Student: The most distinctive residue at this site is a tryptophan close to the target's N-terminus. The target is a leucine-rich repeat variant from Bifidobacterium adolescentis, possibly one domain of a longer protein, and the binder is a nanobody. What makes a design better here? These are the two starting chains.
Target: MDWFTQVEALRRGGMPLADAVYSKERLVRAEAARHPDLTPRQERVLSRDPEPLVRALIAMRPGLDPDLADALSYDPDAHVLRAVAARLDLTDGQRARLARSEDAVVQSLIGRADAAAWLDGLPFAPEPAEGRKGLFR
Starting nanobody: DVQLQESGGGLVQAGGSLRLSCAASGSVLLNGITGWWRQAPGKEREFVARIIFGFYTELADSVKGRFTISIDSAENTLALQMNRLKPEDTAVYYCFAFLAGSYWGQGTQVTVSS

Predicted structure:
């Protein structure tokens, strides 16, 4: 079964979330990372996913375990660091660590308090919304 | 259901630049997978660049460092900035989207003269 069919099934409730979390298809795991019913254990699993897309989506979650947010602030991937940098709950240590990044978007986000607010409250369901513009302006 | 409208193709000398645009809904751009594929004469369609969930970008190795993909949220467009164009980049470029299904634009011709 290809990733497209699995993502469709997950969105319709026809695929168990646990199966999506451990799918061999990175885009299925990415869809799981956006899922509102993800448990704290599943968040931890996906925060260590080999795919940066998946880890970045975890970093965007409201109410993420502070230990996971801190671990993701060390991530080697620019997209993950951008997702962390946009959080409203950055610690001084995380901000100092992110300041070492060569990524221009990361630097812009940590230098602007209003930019961090752009990700606050963003939905993880597939409904349309005024988007996550702060990550890719 | 989802309509994609490409623009920006044309003829350019090698080393030049072009910017392709694809009009799409904001929902598609932020909640789907959108991008560009291309097809040169006599070849199969190949991946060029995509944005996943409005933020995560991937580019084919052959265009890394030369092409940039972005979203203009004010105009609800997906853009492909193509710099340092080579004759090998000559192709029809197709806008692509996935949200509940796969959708393709009609294509726009890019011709790079040597």
């Amino acid at each position: 079964m290809d990733w497209f069919t699995q993502v469709e099934a997950l969105r319709r409730g026809g695929m168990p979330l646990a199966d999506a979390v451990y799918s061999k298809e990175r885009l299925v795991r990415a869809e799981a990372a956006r899922h509102p019913d993800l448990t704290p254990r599943q968040e931890r699993v996906l925060s260590r996913d080999p795919e940066p897309l998946v880890r970045a989506l975890i970093a965007m979650r409201p109410g993420l375990d502070p230990d996971l947010a801190d671990a993701l602030s060390y991530d080697p991937d620019a997209h993950v660091l951008r997702a962390v940098a946009a959080r409203l709950d950055l610690t001084d240590g995380q901000r100092a660590r992110l300041a070492r990044s060569e990524d221009a978007v990361v630097q812009s986000l940590i230098g602007r308090a209003d930019a961090a607010a752009w990700l606050d409250g963003l939905p993880f369901a597939p409904e349309p919304a005024e988007g996550r513009k702060g990550l890719f302006r | 259901d989802v309509q994609l409208q490409e623009s920006g193709g044309g003829l350019v000398q090698a080393g030049g630049s072009l910017r392709l645009s694809c009009a799409a809904s904001g929902s598609v751009l932020l909640n789907g997978i959108t991008g560009w594929w291309r097809q040169a004469p006599g070849k199969e369609r190949e991946f060029v660049a995509r944005i996943i969930f409005g933020f995560y970008t991937e580019l084919a190795d052959s265009v890394k460092g030369r092409f940039t993909i972005s979203i203009d949220s004010a105009e609800n467009t997906l853009a492909l900035q193509m710099n340092r164009l080579k004759p090998e980049d000559t192709a029809v470029y197709y806008c692509f989207a996935f949200l509940a299904g796969s959708y393709w634009g009609q294509g726009t011709q890019v011709t790079v003269s040597s």

Tutor: Number each chain from its first residue, not by an antibody scheme. The tryptophan is W3, and the nanobody's F98, in CDR3, rests on it and on F4. CDR2 supplies most of the remaining contacts: I52, F53, F55 and Y56 cover a largely greasy surface that includes L53, L57 and M60, while E58 forms a salt bridge with R26. Structures and binding changes alike are a model's predictions; none of this was observed in an experiment.

Student: Start with CDR3, then. One variant carries F98W and L99S, plus Y56M in CDR2. F98 touches W3 and F4, L99 only grazes R11, and Y56 lies against P52, L53 and H79. What happens?

Tutor: The variant is inferior by the score, so the starting design stays the best so far. The model finds no placement it trusts, so there are no new contacts to read. With three mutations together, the loss can't be assigned to any one of them.

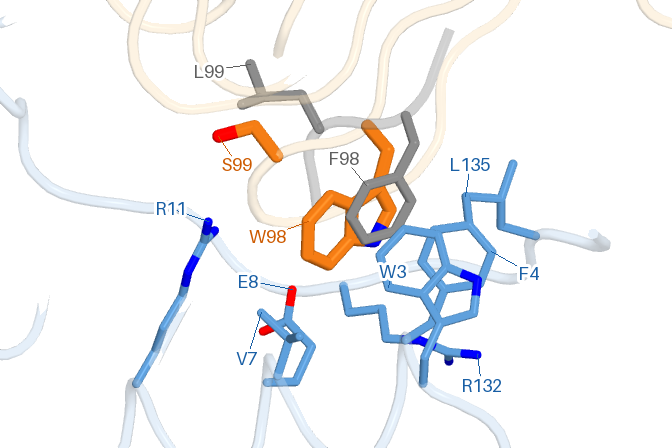
F98W and L99S beside the target's W3, F4, V7, E8, R11, R132 and L135, with old side chains gray, new ones orange and target residues blue. These views use one predicted model apiece and draw its polar contacts as dashes; some don't hold up in repeat predictions, and the text doesn't count them.

Student: What about F98V alone? It replaces the ring over W3 and F4 with a small branched side chain.

Tutor: Predicted affinity decreases, and the mutation is dropped. Again no reliable placement emerges. Here only one residue differs, so the loss belongs to it; valine is smaller and has no aromatic ring, which probably leaves W3 and F4 poorly covered.

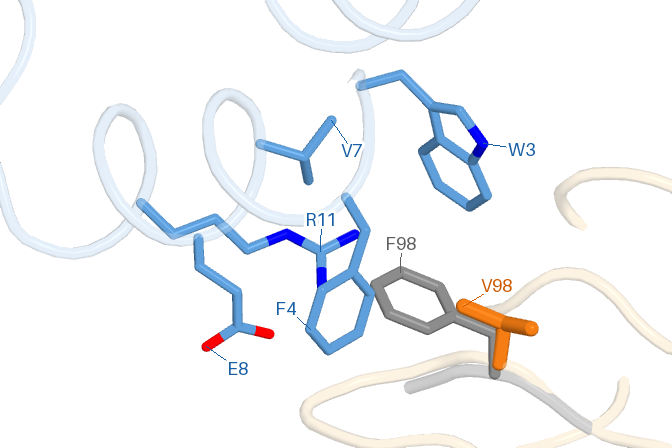
F98V laid onto the earlier design's pose, near the target's W3, F4, V7, E8 and R11.

Student: The next variant combines N31Q in CDR1, Y56F in CDR2 and A100R in CDR3. N31 hydrogen-bonds to R34, Y56 covers P52, L53 and H79, and A100 just reaches E8. Does the trio help or hurt?

Tutor: It is superior by the score, and all three mutations carry forward. F56 keeps the contacts of Y56, so the tyrosine's hydroxyl seems dispensable there. Q31 gives up the hydrogen bond and lies loosely near R11, R34 and P123. R100 still only brushes E8, though their charges are opposite, and the backbone of L99 gains a hydrogen bond to R11. Which mutation matters most is not resolved.

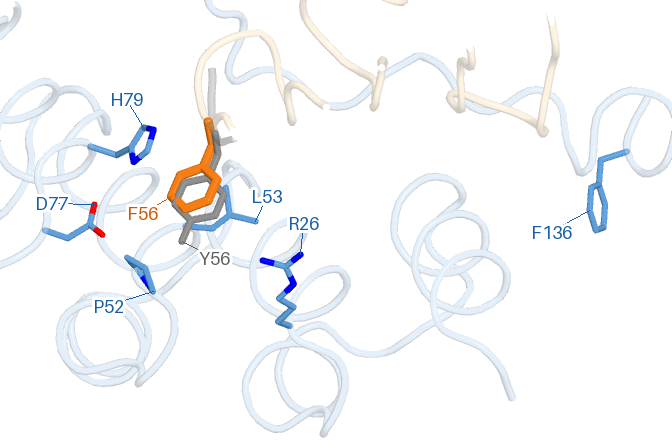
Y56F with the target's R26, P52, L53, D77, H79 and F136.

Student: From that new best, take L30F, F53L and R100Y. L30 in CDR1 sits on G121, F53 in CDR2 contacts R34 and L57, and R100 is the arginine just added near E8.

Tutor: Predicted affinity decreases, so none of the three is kept. F30 makes only light contact with G121, L122 and P123. L53 still reaches R34 and L57, and Y100 now rests against E8, but the L99 backbone hydrogen bond to R11 disappears. That lost bond may contribute, though the three changes can't be separated.

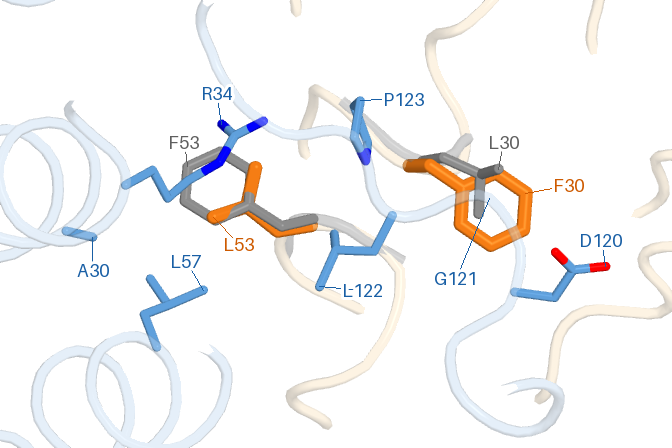
F53L and L30F with the target's A30, R34, L57, D120, G121, L122 and P123.

Student: Now a single change in the middle of CDR2, F55M. F55 touches L53, A56, L57, M60, W118 and L122. Methionine is also hydrophobic, so is it a fair swap?

Tutor: Not by this prediction: the variant is far inferior by the score, and F55 stays. The model loses confidence in where the nanobody sits. Methionine is greasy but flexible and not aromatic, so the likely inference is that this pocket needs a rigid ring.

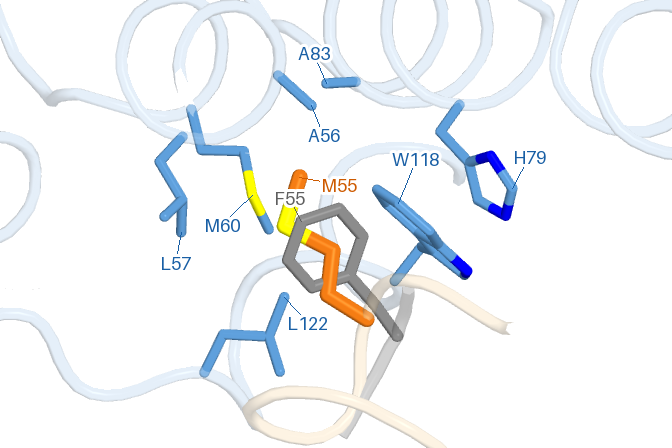
F55M laid onto the earlier design's pose, with the target's A56, L57, M60, H79, A83, W118 and L122.

Student: Next come Q31F and F98Y together. Q31 lies loosely by R11, R34 and P123, while F98 covers W3 and F4.

Tutor: Predicted affinity decreases sharply, and both mutations are set aside. No dependable pose results. Q31F puts a greasy ring near two arginines, which may suit it poorly, but this pair alone can't say whether position 31 or position 98 is responsible.

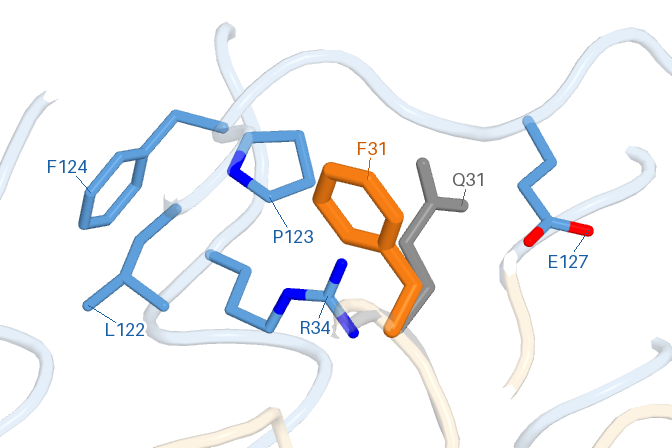
Q31F laid onto the earlier design's pose, near the target's R34, L122, P123, F124 and E127.

Student: In CDR2, consider I52F with F56Y. I52 nestles against L27 and L53, and F56 against P52, L53 and H79.

Tutor: The two designs are about level by the score, so the best design so far is unchanged. The binder sits differently, however: F52 contacts M60 and A86, and Y56 contacts M60. The larger ring at 52 may not fit the original spot, and the new arrangement appears to compensate without gaining anything.

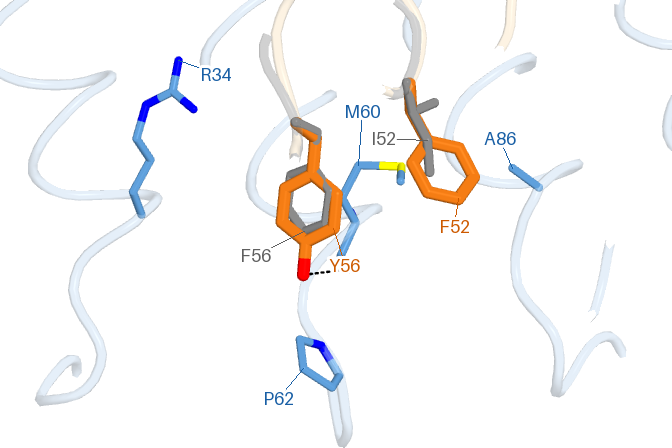
F56Y and I52F with the old binder laid onto the new pose, beside the target's R34, M60, P62 and A86.

Student: Then L30R and T57L. L30 rests on G121. T57, in CDR2, hydrogen-bonds to H79 through both its backbone and its side chain, and leucine can't keep the second of those.

Tutor: Even so, the variant is superior by the score, and both mutations join the best design. R30 hydrogen-bonds to the backbone of G121 while still resting on it. L57 keeps the backbone hydrogen bond to H79. The new polar contact from R30 plausibly helps, but the pair was tested only together.

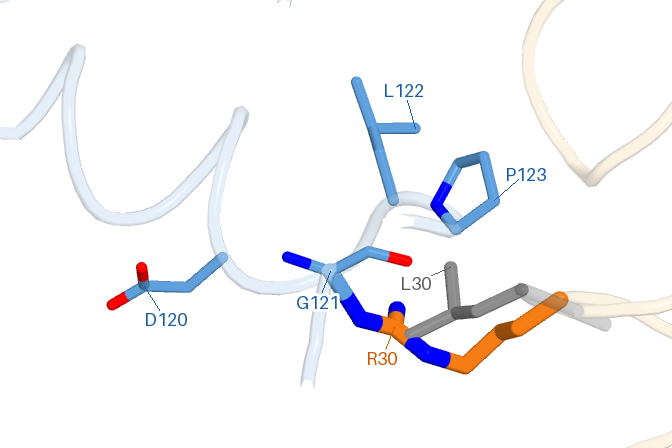
L30R with the target's D120, G121, L122 and P123.

Student: Position 55 returns with F55L, alongside L99K in CDR3. F55 contacts L53, A56, L57, M60 and L122; L99 offers its backbone to R11.

Tutor: Predicted affinity drops by a large margin, and neither mutation is kept. The model can't place this variant reliably. Leucine, like methionine, lacks a ring, which fits the earlier result at 55. Lysine also brings a positive charge near R11, so the blame may be shared.

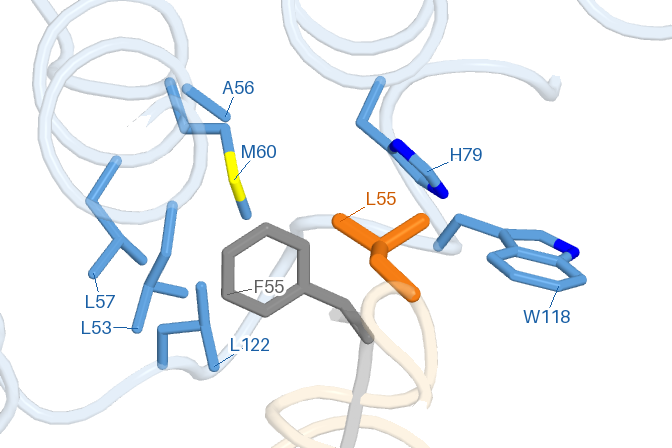
F55L with the target's L53, A56, L57, M60, H79, W118 and L122.

Student: A wider change: S27L, F53M and F56I. S27 in CDR1 has no steady contact with the target, F53 touches R34, L57 and P123, and F56 covers P52, L53 and H79.

Tutor: This one is far inferior by the score, so the best design stands. No trustworthy pose is found. Two aromatic rings are removed from CDR2 at once, a likely cause, although S27L can't be excluded.

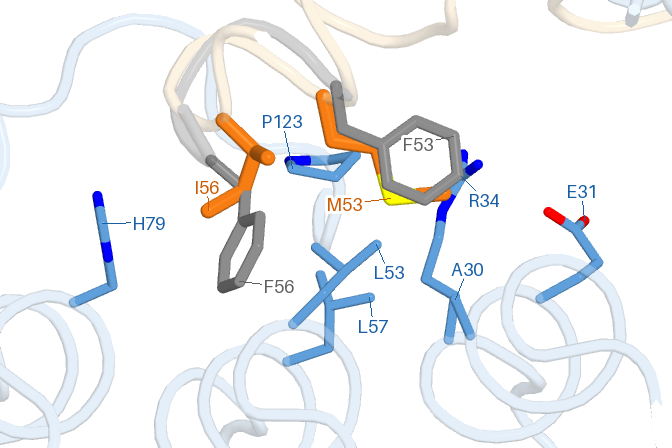
F53M and F56I with the target's A30, E31, R34, L53, L57, H79 and P123.

Student: What if position 52 takes the largest side chain, I52W? The isoleucine sits against L27 and L53.

Tutor: Predicted affinity falls steeply, and I52 remains. The placement becomes uncertain. Tryptophan is much bulkier than isoleucine, so crowding against L27 and L53 is the probable reason.

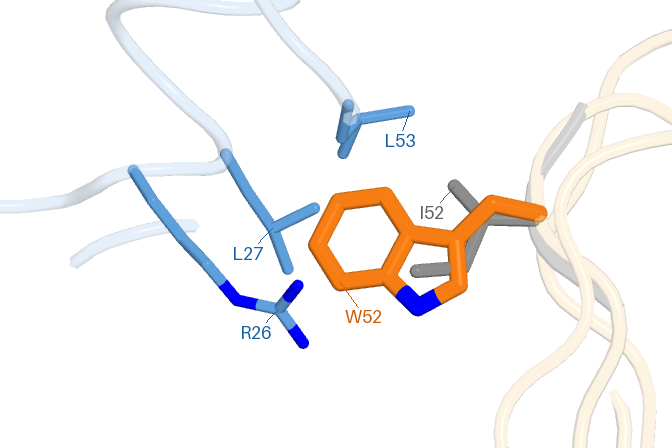
I52W laid onto the earlier design's pose, with the target's R26, L27 and L53.

Student: F98Y now appears alone. The phenylalanine rests on W3 and F4, and tyrosine adds one hydroxyl to the same ring.

Tutor: The variant is superior by the score, and Y98 carries forward. It touches the same two residues, so the contacts don't show where the gain comes from; a polar group on a retained ring is evidently tolerated. The result also casts suspicion on Q31F in the earlier pair, though the surrounding sequence has changed since then.

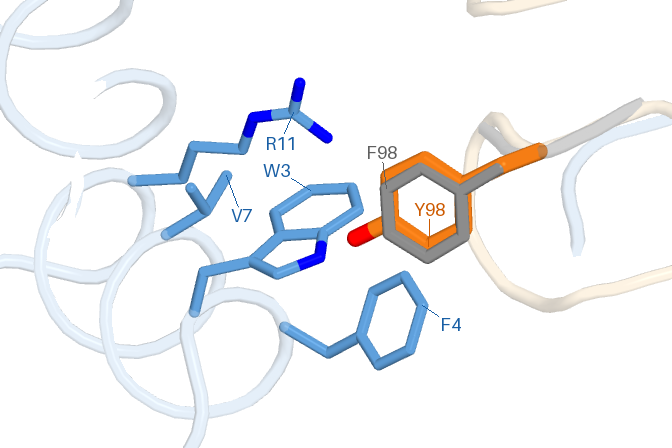
F98Y with the target's W3, F4, V7 and R11.

Student: Could a hydroxyl help at 55 too? This variant has F55Y and I52S. F55 fills the space by L53, A56, L57, M60 and L122, and I52 sits on L27 and L53.

Tutor: By the score it is far inferior, and both mutations are rejected. Once more the pose can't be trusted. Each change puts a polar group where the target is mostly greasy, which may be costly, but the two effects aren't separated.

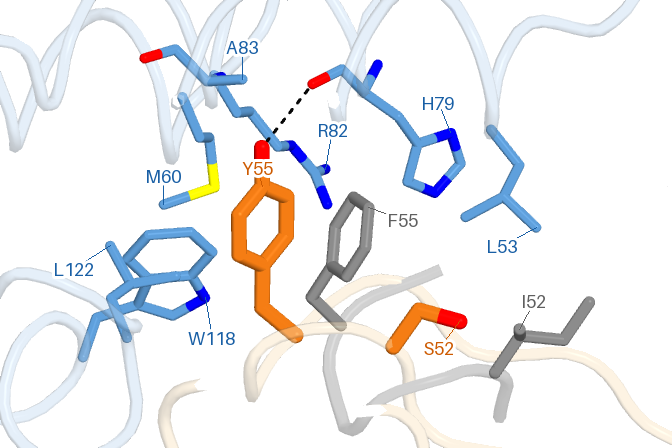
F55Y and I52S with the target's L53, M60, H79, R82, A83, W118 and L122.

Student: R50 in CDR2 looks odd, because its positive charge lies close to the target's R26. R50E would reverse that charge.

Tutor: Yet predicted affinity decreases greatly, and R50 stays. E50 only skims R26, while F55 picks up a contact with W118. Simple charge pairing would suggest a gain, so the contacts don't explain this loss.

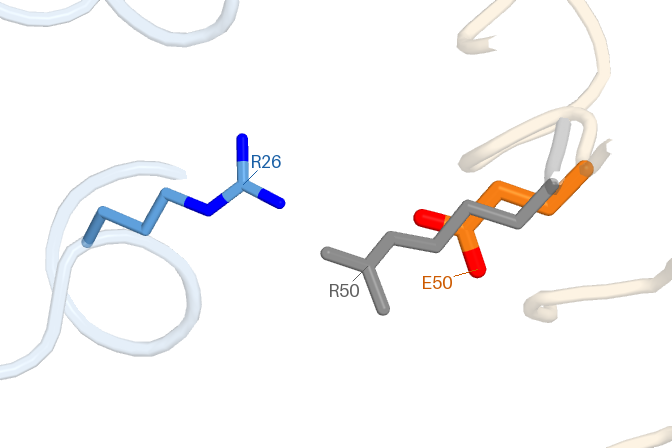
R50E with the target's R26.

Student: Then R50I, which removes the charge instead of reversing it?

Tutor: It is inferior by the score as well, though the drop is smaller than with glutamate. R50 is retained. I50 makes only slight contact with R26, the binder shifts, and F55 loses L122. Arginine may help hold the binding pose, but its listed contact doesn't reveal how.

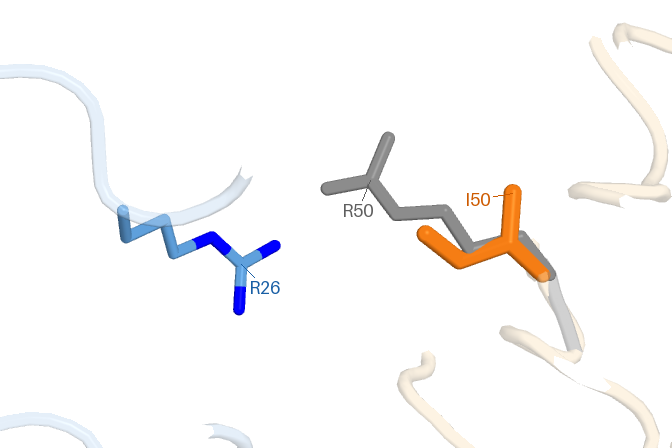
R50I with the old binder laid onto the new pose, near the target's R26.

Student: Last, Y98Q. Y98 covers W3 and F4; glutamine is polar too, but has no ring.

Tutor: Predicted affinity decreases, and Y98 is kept. Q98 holds W3 but loses F4, which R100 now touches. The binder also shifts: I33 and I52 leave L27, and F53 leaves R34. Losing the aromatic ring is the likeliest cause.

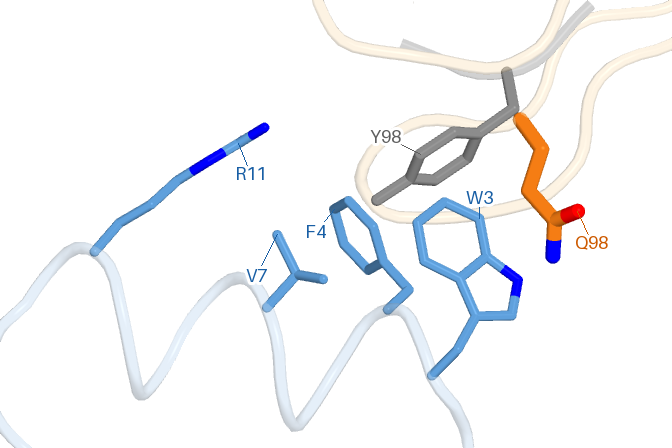
Y98Q with the target's W3, F4, V7 and R11.

Student: So which design ends up best?

Tutor: The one with L30R, N31Q, Y56F, T57L, F98Y and A100R. It is far superior to the start by the score, although the model is only moderately confident in its interface.
Final nanobody: DVQLQESGGGLVQAGGSLRLSCAASGSVLRQGITGWWRQAPGKEREFVARIIFGFFLELADSVKGRFTISIDSAENTLALQMNRLKPEDTAVYYCFAYLRGSYWGQGTQVTVSS

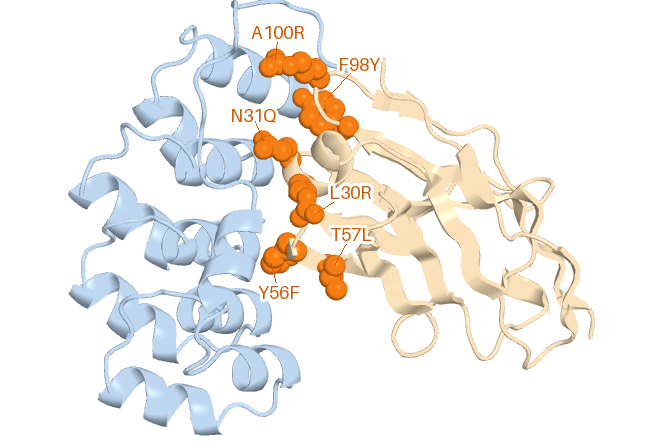
The whole final complex, with the target pale blue, the binder pale orange and the side chains that differ from the start shown as orange spheres.

Student: What does this target want from a binder?

Tutor: The predictions favor an aromatic side chain at 98, over W3 and F4: tyrosine is best, phenylalanine works, and valine and glutamine fall short. At 55, keep phenylalanine against L53, A56, L57, M60 and L122. Methionine alone fails there, and leucine and tyrosine fail in combinations. At 52, isoleucine suits L27 and L53; avoid tryptophan, and expect phenylalanine to change the pose without a gain.

Keep R50 despite its closeness to R26, since both glutamate and isoleucine are worse. Keep E58 as well, for its salt bridge to R26, though no variant tests it. An aromatic ring at 56 is a sound choice by P52, L53 and H79, and phenylalanine at 53 looks worth keeping, but replacements there were tried only in groups.

Arginine at 30, glutamine at 31, leucine at 57 and arginine at 100 all arrive in winning combinations, so their separate values remain open. Be wary of phenylalanine at 31, and of disturbing L99, whose backbone meets R11. Above all, the predictions favor keeping the greasy and aromatic core intact while adjusting polarity around its edges.